Interviewer: The target is a response regulatory domain-containing protein from unclassified Elusimicrobiota, and the site is a patch of its helices, strand and adjoining loops. The binder is a nanobody, numbered sequentially along its chain.

The target sequence is: MPKTILAVDDEESLLRLYERALSDRGYMITLANGTTRARALMGANSYDLLITDLMLGDGSGTELIELAAAGNGKTKCILITGSVKHCEMPLFAEKYGLKGFFEKPFSIEALQGLVKEILQEPA

The starting nanobody is: QVQLQESGGGLVQPGGSLRLSCAASGLISDDYAMSWYRQAPGKERELVATTYVLTGRTQYADSVKGRFTISRDNAKNTVSLQMNSLKPEDTAVYYCNLVERRGSLYRNYWGQGTQVTVSS

Here is the predicted structure of the unmutated complex.
Amino acid sequence: MPKTILAVDDEESLLRLYERALSDRGYMITLANGTTRARALMGANSYDLLITDLMLGDGSGTELIELAAAGNGKTKCILITGSVKHCEMPLFAEKYGLKGFFEKPFSIEALQGLVKEILQEPA
Amino acid sequence: QVQLQESGGGLVQPGGSLRLSCAASGLISDDYAMSWYRQAPGKERELVATTYVLTGRTQYADSVKGRFTISRDNAKNTVSLQMNSLKPEDTAVYYCNLVERRGSLYRNYWGQGTQVTVSS
């Protein structure tokens, strides 16, 4: 079974980039443009990986990370953010089991690498 | 994969000293910070001290300033926390943390923790 990824961002062009780049690597990608759509998808499906922007037009990516953690606990998360100057990110990462995060702007090749690394890590 | 191993915890009387060590392996980048955090029972994990490898800059929580010293050995990728004048409120599990920067990517790693108990 191919690994399943839910990618959430309110920037349509970034969603299309995720779809192309990650499908080319053999992942099953589902896209959502905000928290409302993402919650509906997470309620109906299980995903191996959640990629979410922190700032979404209709809410926060932290709401989705909390939902993933409250579920079966096996969904891994990558956080994308416009700022990383908050020293609280290691504590946030510990609280929600984040293995890392990206600061925008970022290289799609670097994201592909992290996705491979995370999905191959033991639980 | 970065792996962190803490050592040096134990039981000590108030006013005593302990030295914690954390060894890192598997680093890809030379741009990283190493920190000590602690978590007392029933409390949130909190920052104790940080050192930044490229600048040598250090930071301390107010509650430990003047008593704790973070230092590193670059040749061994090891960071140490010298804890002097220990108080019962320093009782906690102490965790080593490493944040590695690779361009726009930040990777966060935690050790398994080492117990420090300050008790008469």

How do they meet?

Designer: Every structure and outcome here is predicted, and none is measured. The binder's CDR3 loop pairs backbone to backbone with target Lys99, Phe101 and Glu103, while its framework covers target Pro90, Leu91 and Glu94. Each new design is built on and compared with the working design, the best binder so far.

Interviewer: Does p.Arg102Leu weaken or strengthen the binder's grip?

Designer: Neither, the predicted grip is essentially unchanged. Neither arginine nor leucine makes a lasting target contact from this CDR3 position, which may explain the indifference. The starting nanobody remains the working design.

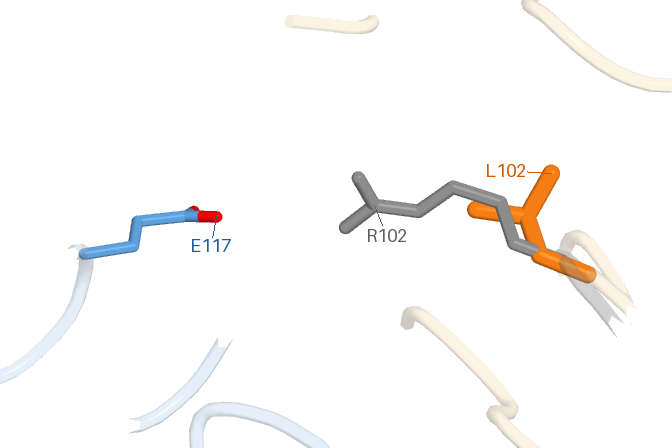
The p.Arg102Leu substitution and target Glu117, with the old side chain gray, the new one orange and the target blue. Only one of the repeated predictions is pictured each time, with dashes for its possible hydrogen bonds; the description keeps to bonds found in a majority of the models.

Interviewer: Would you label p.Arg107Asn a gain, a loss or neutral?

Designer: A large predicted loss. In CDR3, Arg107 forms a salt bridge with target Glu117, lies against target Leu114 and hydrogen-bonds to the backbone of target Lys99. Short, uncharged asparagine probably cannot do all that, though the variant has no reliable placement to inspect.

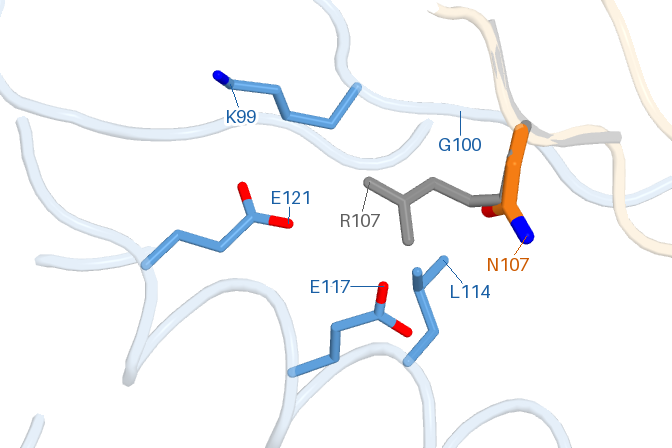
The p.Arg107Asn variant laid onto the earlier pose, with target Lys99, Leu114 and Glu117.

Interviewer: Could p.Asn108Val cost the binder some grip?

Designer: No, the modelled grip tightens. The CDR3 asparagine touches target Pro90 and Ala93 and pairs with the backbone of target Lys99. Valine instead sits against target Ala93 and Phe101, while binder Tyr106 stops packing on that phenylalanine. A compact hydrophobic side chain seems to suit this nonpolar patch, and Val108 enters the working design.

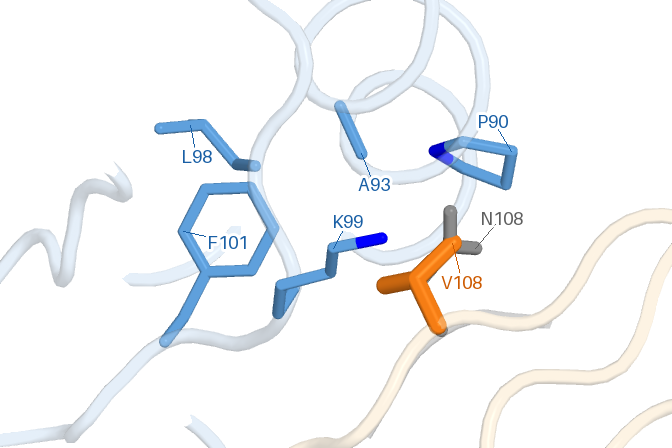
The p.Asn108Val substitution with target Pro90, Ala93, Lys99 and Phe101.

Interviewer: Is p.Arg102Ile with p.Ser104Trp a neutral change?

Designer: No, it's predicted to be very detrimental. In the working design, binder Arg102 now has a salt bridge to target Glu117, which isoleucine loses. Nearby in CDR3, tryptophan keeps serine's contacts with target Glu103 and Phe106 and adds target Pro105, Ser107 and Ala110. However, binder Arg107 lets go of target Lys99 and Leu114. The bulky ring may disturb the loop, but the two effects can't be separated.

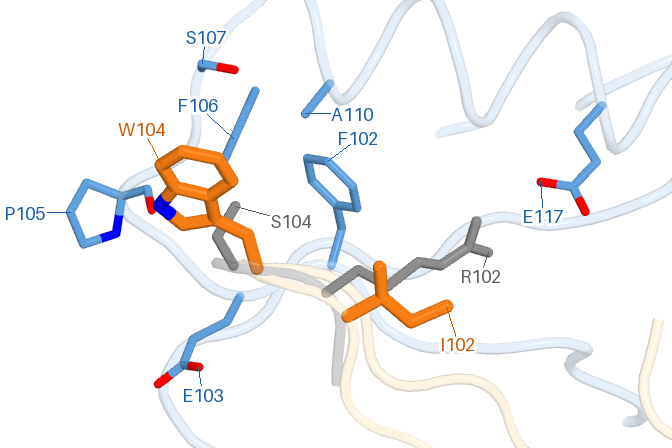
The p.Ser104Trp and p.Arg102Ile substitutions with target Glu103, Pro105, Phe106 and Glu117.

Interviewer: Is the p.Ser104Tyr variant predicted to be the better binder?

Designer: No, predicted worse. Tyrosine preserves the backbone bond to target Glu103 and the contact with target Phe106, and adds packing against target Glu103 and Pro105. Those contacts don't explain the decline, and the binder keeps Ser104.

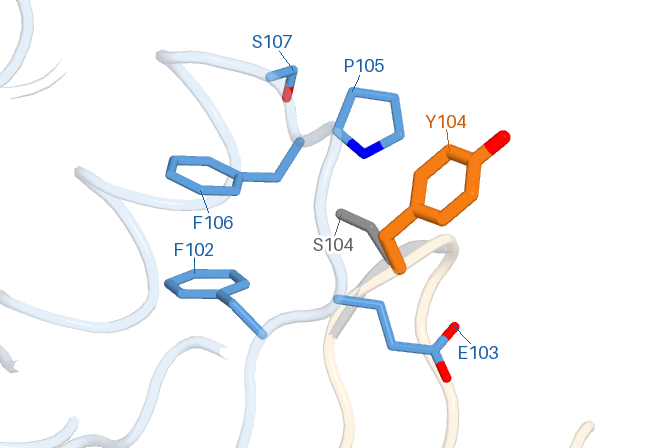
The p.Ser104Tyr substitution with target Glu103, Pro105 and Phe106.

Interviewer: Do p.Tyr106Met and p.Tyr109Arg, both in CDR3, weaken or strengthen the grip?

Designer: They weaken the predicted grip greatly. Methionine keeps the backbone pairing with target Phe101 but loses tyrosine's hydrogen bond to target Glu103, and trades target Met89 for Val84. Binder Arg109 reaches target Lys99 and Glu117, where tyrosine had no stable contact. Meanwhile, binder Arg102 and Arg107 lose their bonds to target Glu117 and Lys99, respectively, so the new arginine may compete with its neighbors.

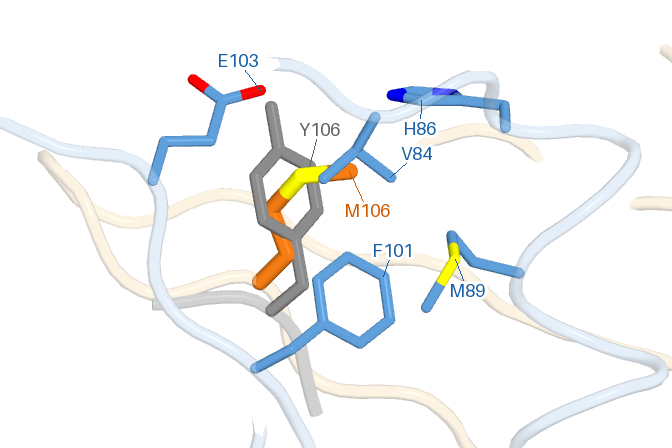
The p.Tyr106Met substitution with target Val84, His86, Met89, Phe101 and Glu103.

Interviewer: Could p.Val99Leu, p.Arg102Phe and p.Tyr106Gln together cost some grip?

Designer: Yes, the computed grip loosens. In CDR3, leucine touches target His86 and Met89, where valine touched target Pro90. Glutamine still hydrogen-bonds to target Glu103 but gives up tyrosine's packing on target His86 and Met89. Phenylalanine loses the salt bridge to target Glu117, and binder Arg107 again releases target Lys99 and Leu114. No single substitution can be blamed.

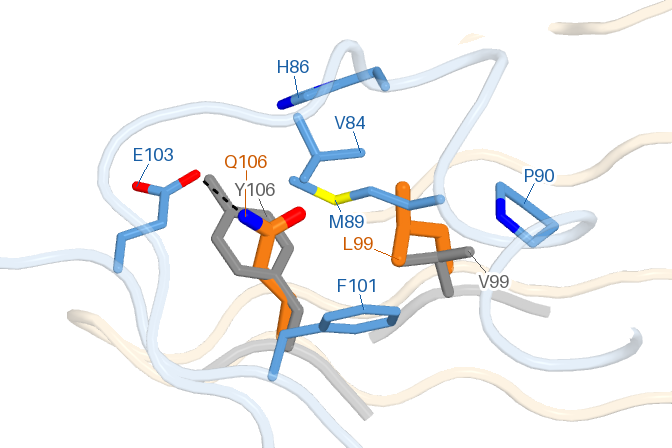
The p.Tyr106Gln and p.Val99Leu substitutions with target His86, Met89, Pro90 and Glu103.

Interviewer: Label p.Ala33Ser with p.Arg102Leu as gain, loss or neutral.

Designer: A predicted gain, and both join the working design. Neither Ser33, in CDR1, nor binder Leu102 steadily touches the target, and the old arginine's salt bridge disappears. Elsewhere, target Pro90 gains packing from binder Val108 and a hydrogen bond to its backbone from binder Trp110, while some other CDR3 contacts fade. The benefit may be indirect. Leucine alone was neutral in an earlier background, but that doesn't establish serine as the cause.

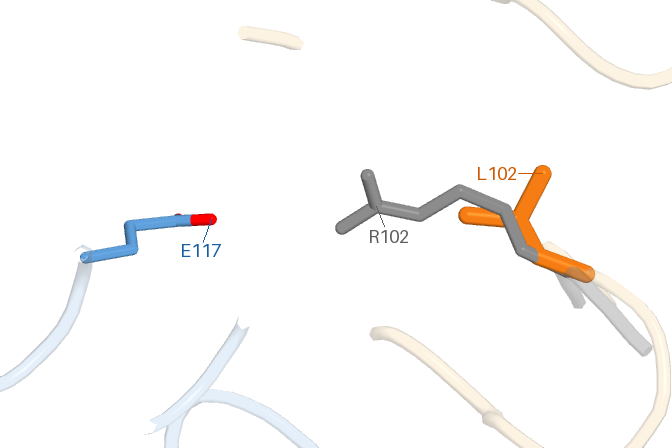
The p.Arg102Leu substitution with target Glu117.

Interviewer: Is p.Tyr106Arg with p.Val108Tyr neutral for binding?

Designer: No, it's expected to be strongly detrimental. Arginine forms a salt bridge with target Glu103 but leaves target Val84. The new tyrosine extends valine's contacts to target Met89 and Gly100, while binder Trp110 loses its hydrogen bond to target Pro90. The ring may crowd a spot that suits valine, though either substitution could be responsible.

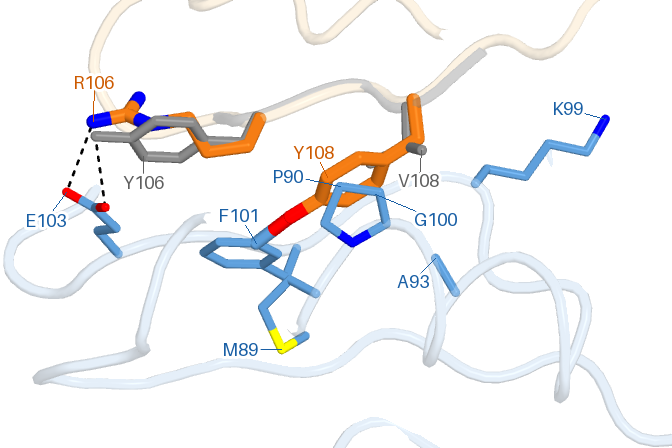
The p.Val108Tyr and p.Tyr106Arg substitutions with target Met89, Pro90, Ala93, Phe101 and Glu103.

Interviewer: Is the design with p.Ser104Asn and p.Leu105Gln predicted to bind better?

Designer: No, predicted worse. Asparagine keeps serine's contacts and adds others, including a hydrogen bond to the backbone of target Pro105. Glutamine, like leucine, rests on target Phe102, while binder Tyr106 loses its packing against target Glu103. A polar amide may be a poorer partner for that phenyl ring, but it isn't tested alone.

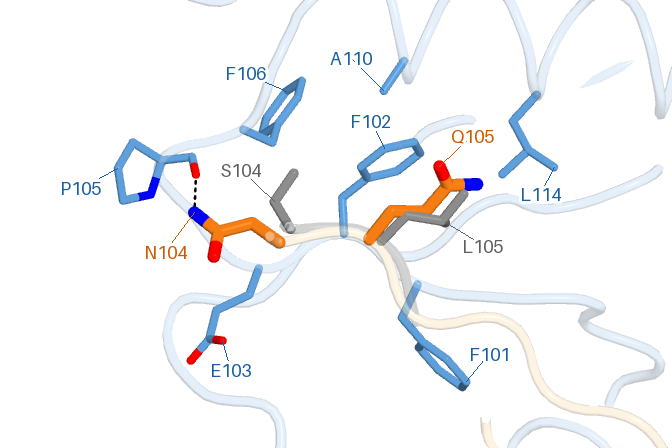
The p.Ser104Asn and p.Leu105Gln substitutions with target Phe102, Glu103, Pro105 and Phe106.

Interviewer: Does p.Asn97Met weaken or strengthen the grip?

Designer: It weakens the predicted grip. At the base of CDR3, both side chains lie against target Pro90, so the contacts offer no explanation. The binder keeps Asn97.

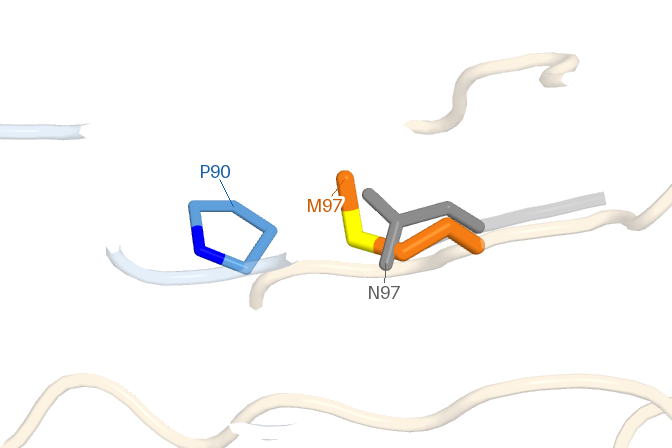
The p.Asn97Met substitution with target Pro90.

Interviewer: Are p.Tyr52Asn, p.Thr55Gly and p.Val99Tyr together a gain, a loss or neutral?

Designer: A computed gain, and all three are carried forward. Binder Val99 only grazes target His86 and Pro90. Tyrosine hydrogen-bonds to that histidine and nestles against target His86, Met89, Pro90 and Phe101, although binder Tyr106 and Val108 give up some packing. A ring with a polar tip plausibly fills space that valine cannot reach. The CDR2 positions, 52 and 55, make no lasting contact before or after, but could contribute indirectly.

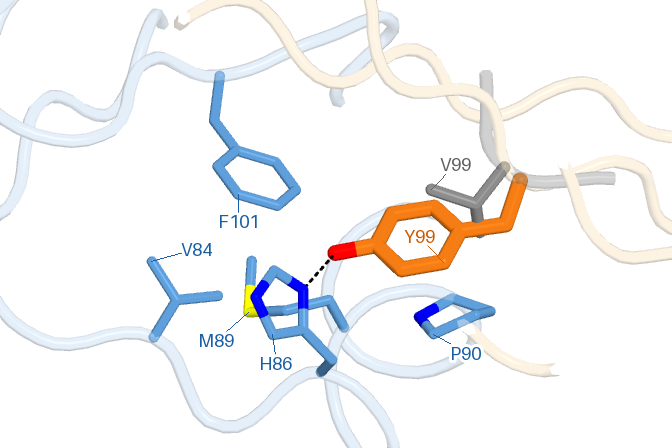
The p.Val99Tyr substitution with target His86, Met89, Pro90 and Phe101.

Interviewer: Could p.Tyr99Thr with p.Tyr106Asn cost some grip?

Designer: Yes, the modelled grip loosens sharply. Threonine merely brushes target Pro90, abandoning target His86, Met89 and Phe101. Asparagine keeps the hydrogen bonds to target Phe101 and Glu103 but also leaves the histidine. New contacts elsewhere, including a salt bridge from binder Arg101 to target Glu103, apparently cannot make up for the two rings.

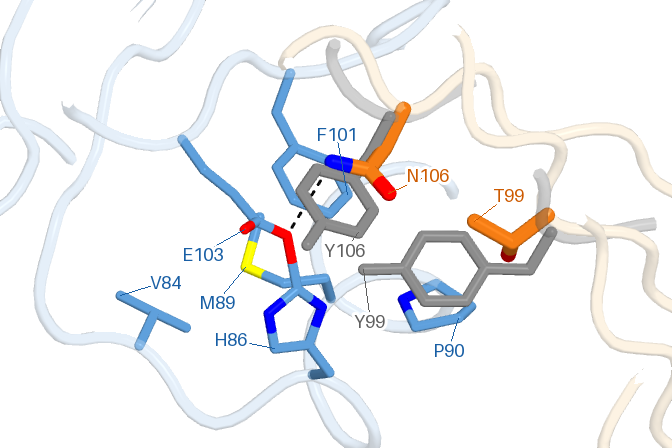
The p.Tyr106Asn and p.Tyr99Thr substitutions with target His86, Met89, Pro90, Phe101 and Glu103.

Interviewer: Is p.Tyr99Arg with p.Arg107Gln neutral?

Designer: No, it's predicted to be highly detrimental. The pair removes the ring against target His86 and Met89 and the charge that pairs with target Glu117. Either could matter, and the variant's position on the target is too uncertain to describe new contacts.

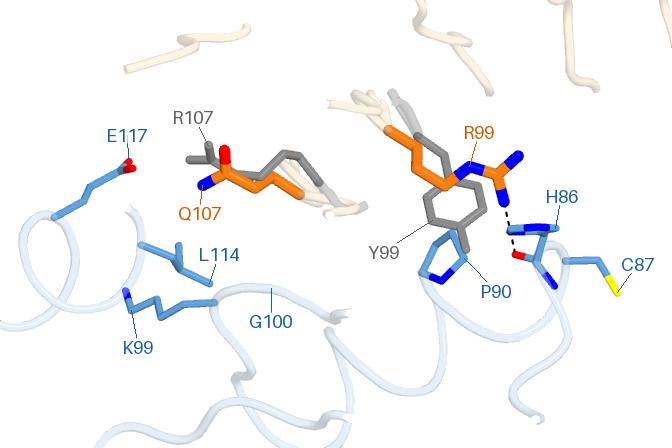
The p.Tyr99Arg and p.Arg107Gln substitutions with target His86, Pro90, Leu114 and Glu117.

Interviewer: Are p.Asn97Trp, p.Arg107Lys and p.Val108Lys predicted to make a better binder?

Designer: No, a far worse one, with no dependable modelled placement. Tryptophan adds bulk where asparagine skims target Pro90. Binder Lys107 keeps the charge that paired with target Glu117, while binder Lys108 puts a charge where valine met nonpolar target Pro90 and Ala93. That last mismatch is plausible as a cause, but isn't isolated.

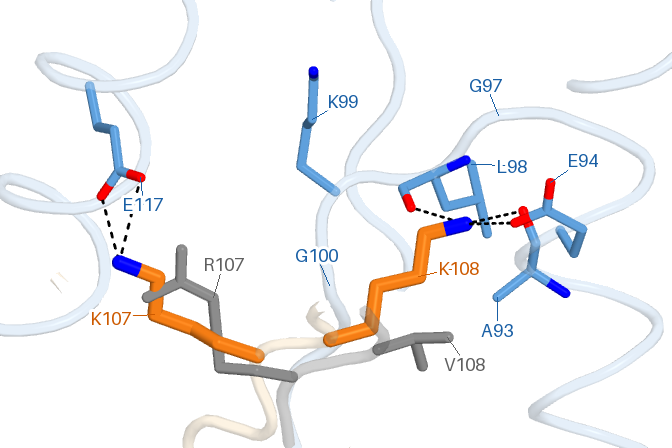
The p.Val108Lys and p.Arg107Lys substitutions with target Ala93, Glu94, Lys99 and Glu117.

Interviewer: Does p.Tyr106Val weaken or strengthen the grip?

Designer: It weakens the predicted grip greatly. Valine retains the backbone pairing with target Phe101 but loses the contact with target His86 and the hydrogen bond to target Glu103. Binder Tyr99 also loses its hydrogen bond to that histidine and its packing on target Met89. This suggests that binder Tyr106 both reaches across the site and supports the other tyrosine.

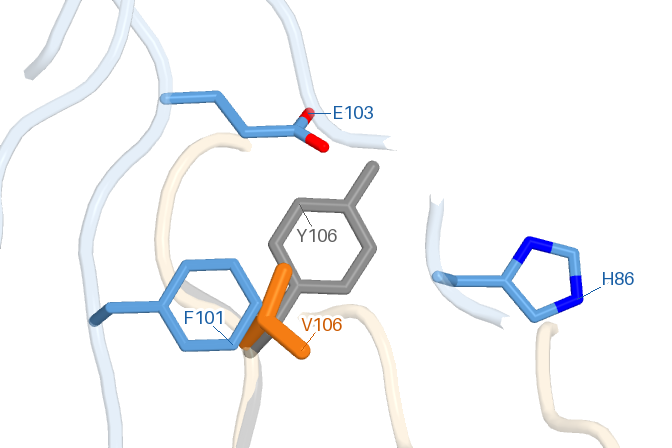
The p.Tyr106Val substitution with target His86, Phe101 and Glu103.

Interviewer: How would you label p.Leu105Val: gain, loss or neutral?

Designer: A large predicted loss. Valine still touches target Phe102 and adds target Leu114, while binder Ser104 gains a hydrogen bond to target Pro105 and binder Tyr99 loses its own to target His86. Branching closer to the backbone may shift the loop, but the contacts don't account well for so large an effect.

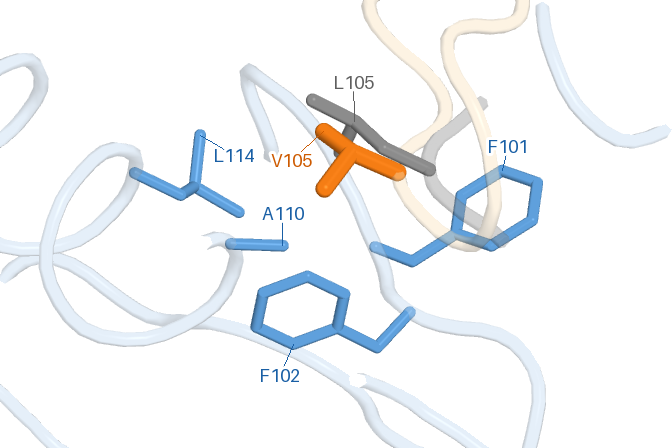
The p.Leu105Val substitution with target Phe102 and Leu114.

Interviewer: Which design comes out best overall?

Designer: The one carrying p.Ala33Ser, p.Tyr52Asn, p.Thr55Gly, p.Val99Tyr, p.Arg102Leu and p.Asn108Val. It is predicted to bind far better than the start, with moderate confidence in its interface.

Its sequence is: QVQLQESGGGLVQPGGSLRLSCAASGLISDDYSMSWYRQAPGKERELVATTNVLGGRTQYADSVKGRFTISRDNAKNTVSLQMNSLKPEDTAVYYCNLYERLGSLYRVYWGQGTQVTVSS

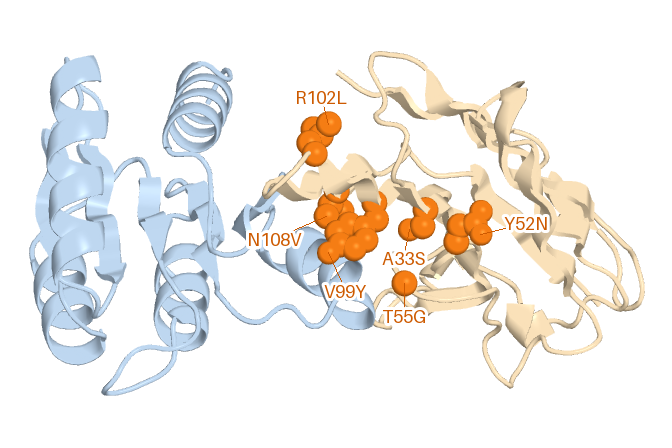
The whole final complex, with the target pale blue, the binder pale orange and side chains that differ from the start as orange spheres.

Interviewer: What does this target want from a binder?

Designer: The predictions favor a CDR3 whose positions 104, 106 and 108 pair with the backbone of target Glu103, Phe101 and Lys99. They favor tyrosines at binder positions 99 and 106, packing around target His86 and Phe101 and hydrogen-bonding to target His86 and Glu103. They also favor small Ser104 beside target Phe106, Leu105 on target Phe102, positively charged Arg107 facing target Glu117, and compact, hydrophobic Val108 on target Pro90 and Ala93. Framework Tyr37, Arg45 and Trp110 cover the target helix, though no substitution tests them.

The predictions argue against replacing binder Tyr106, enlarging Ser104, shortening Leu105 or swapping Arg107 for asparagine or Asn97 for methionine. Bulk or charge at binder position 108 and removal of Tyr99 also fare poorly, though only tested in combinations. Extra contacts alone are no guide, since several designs add them and still lose predicted grip.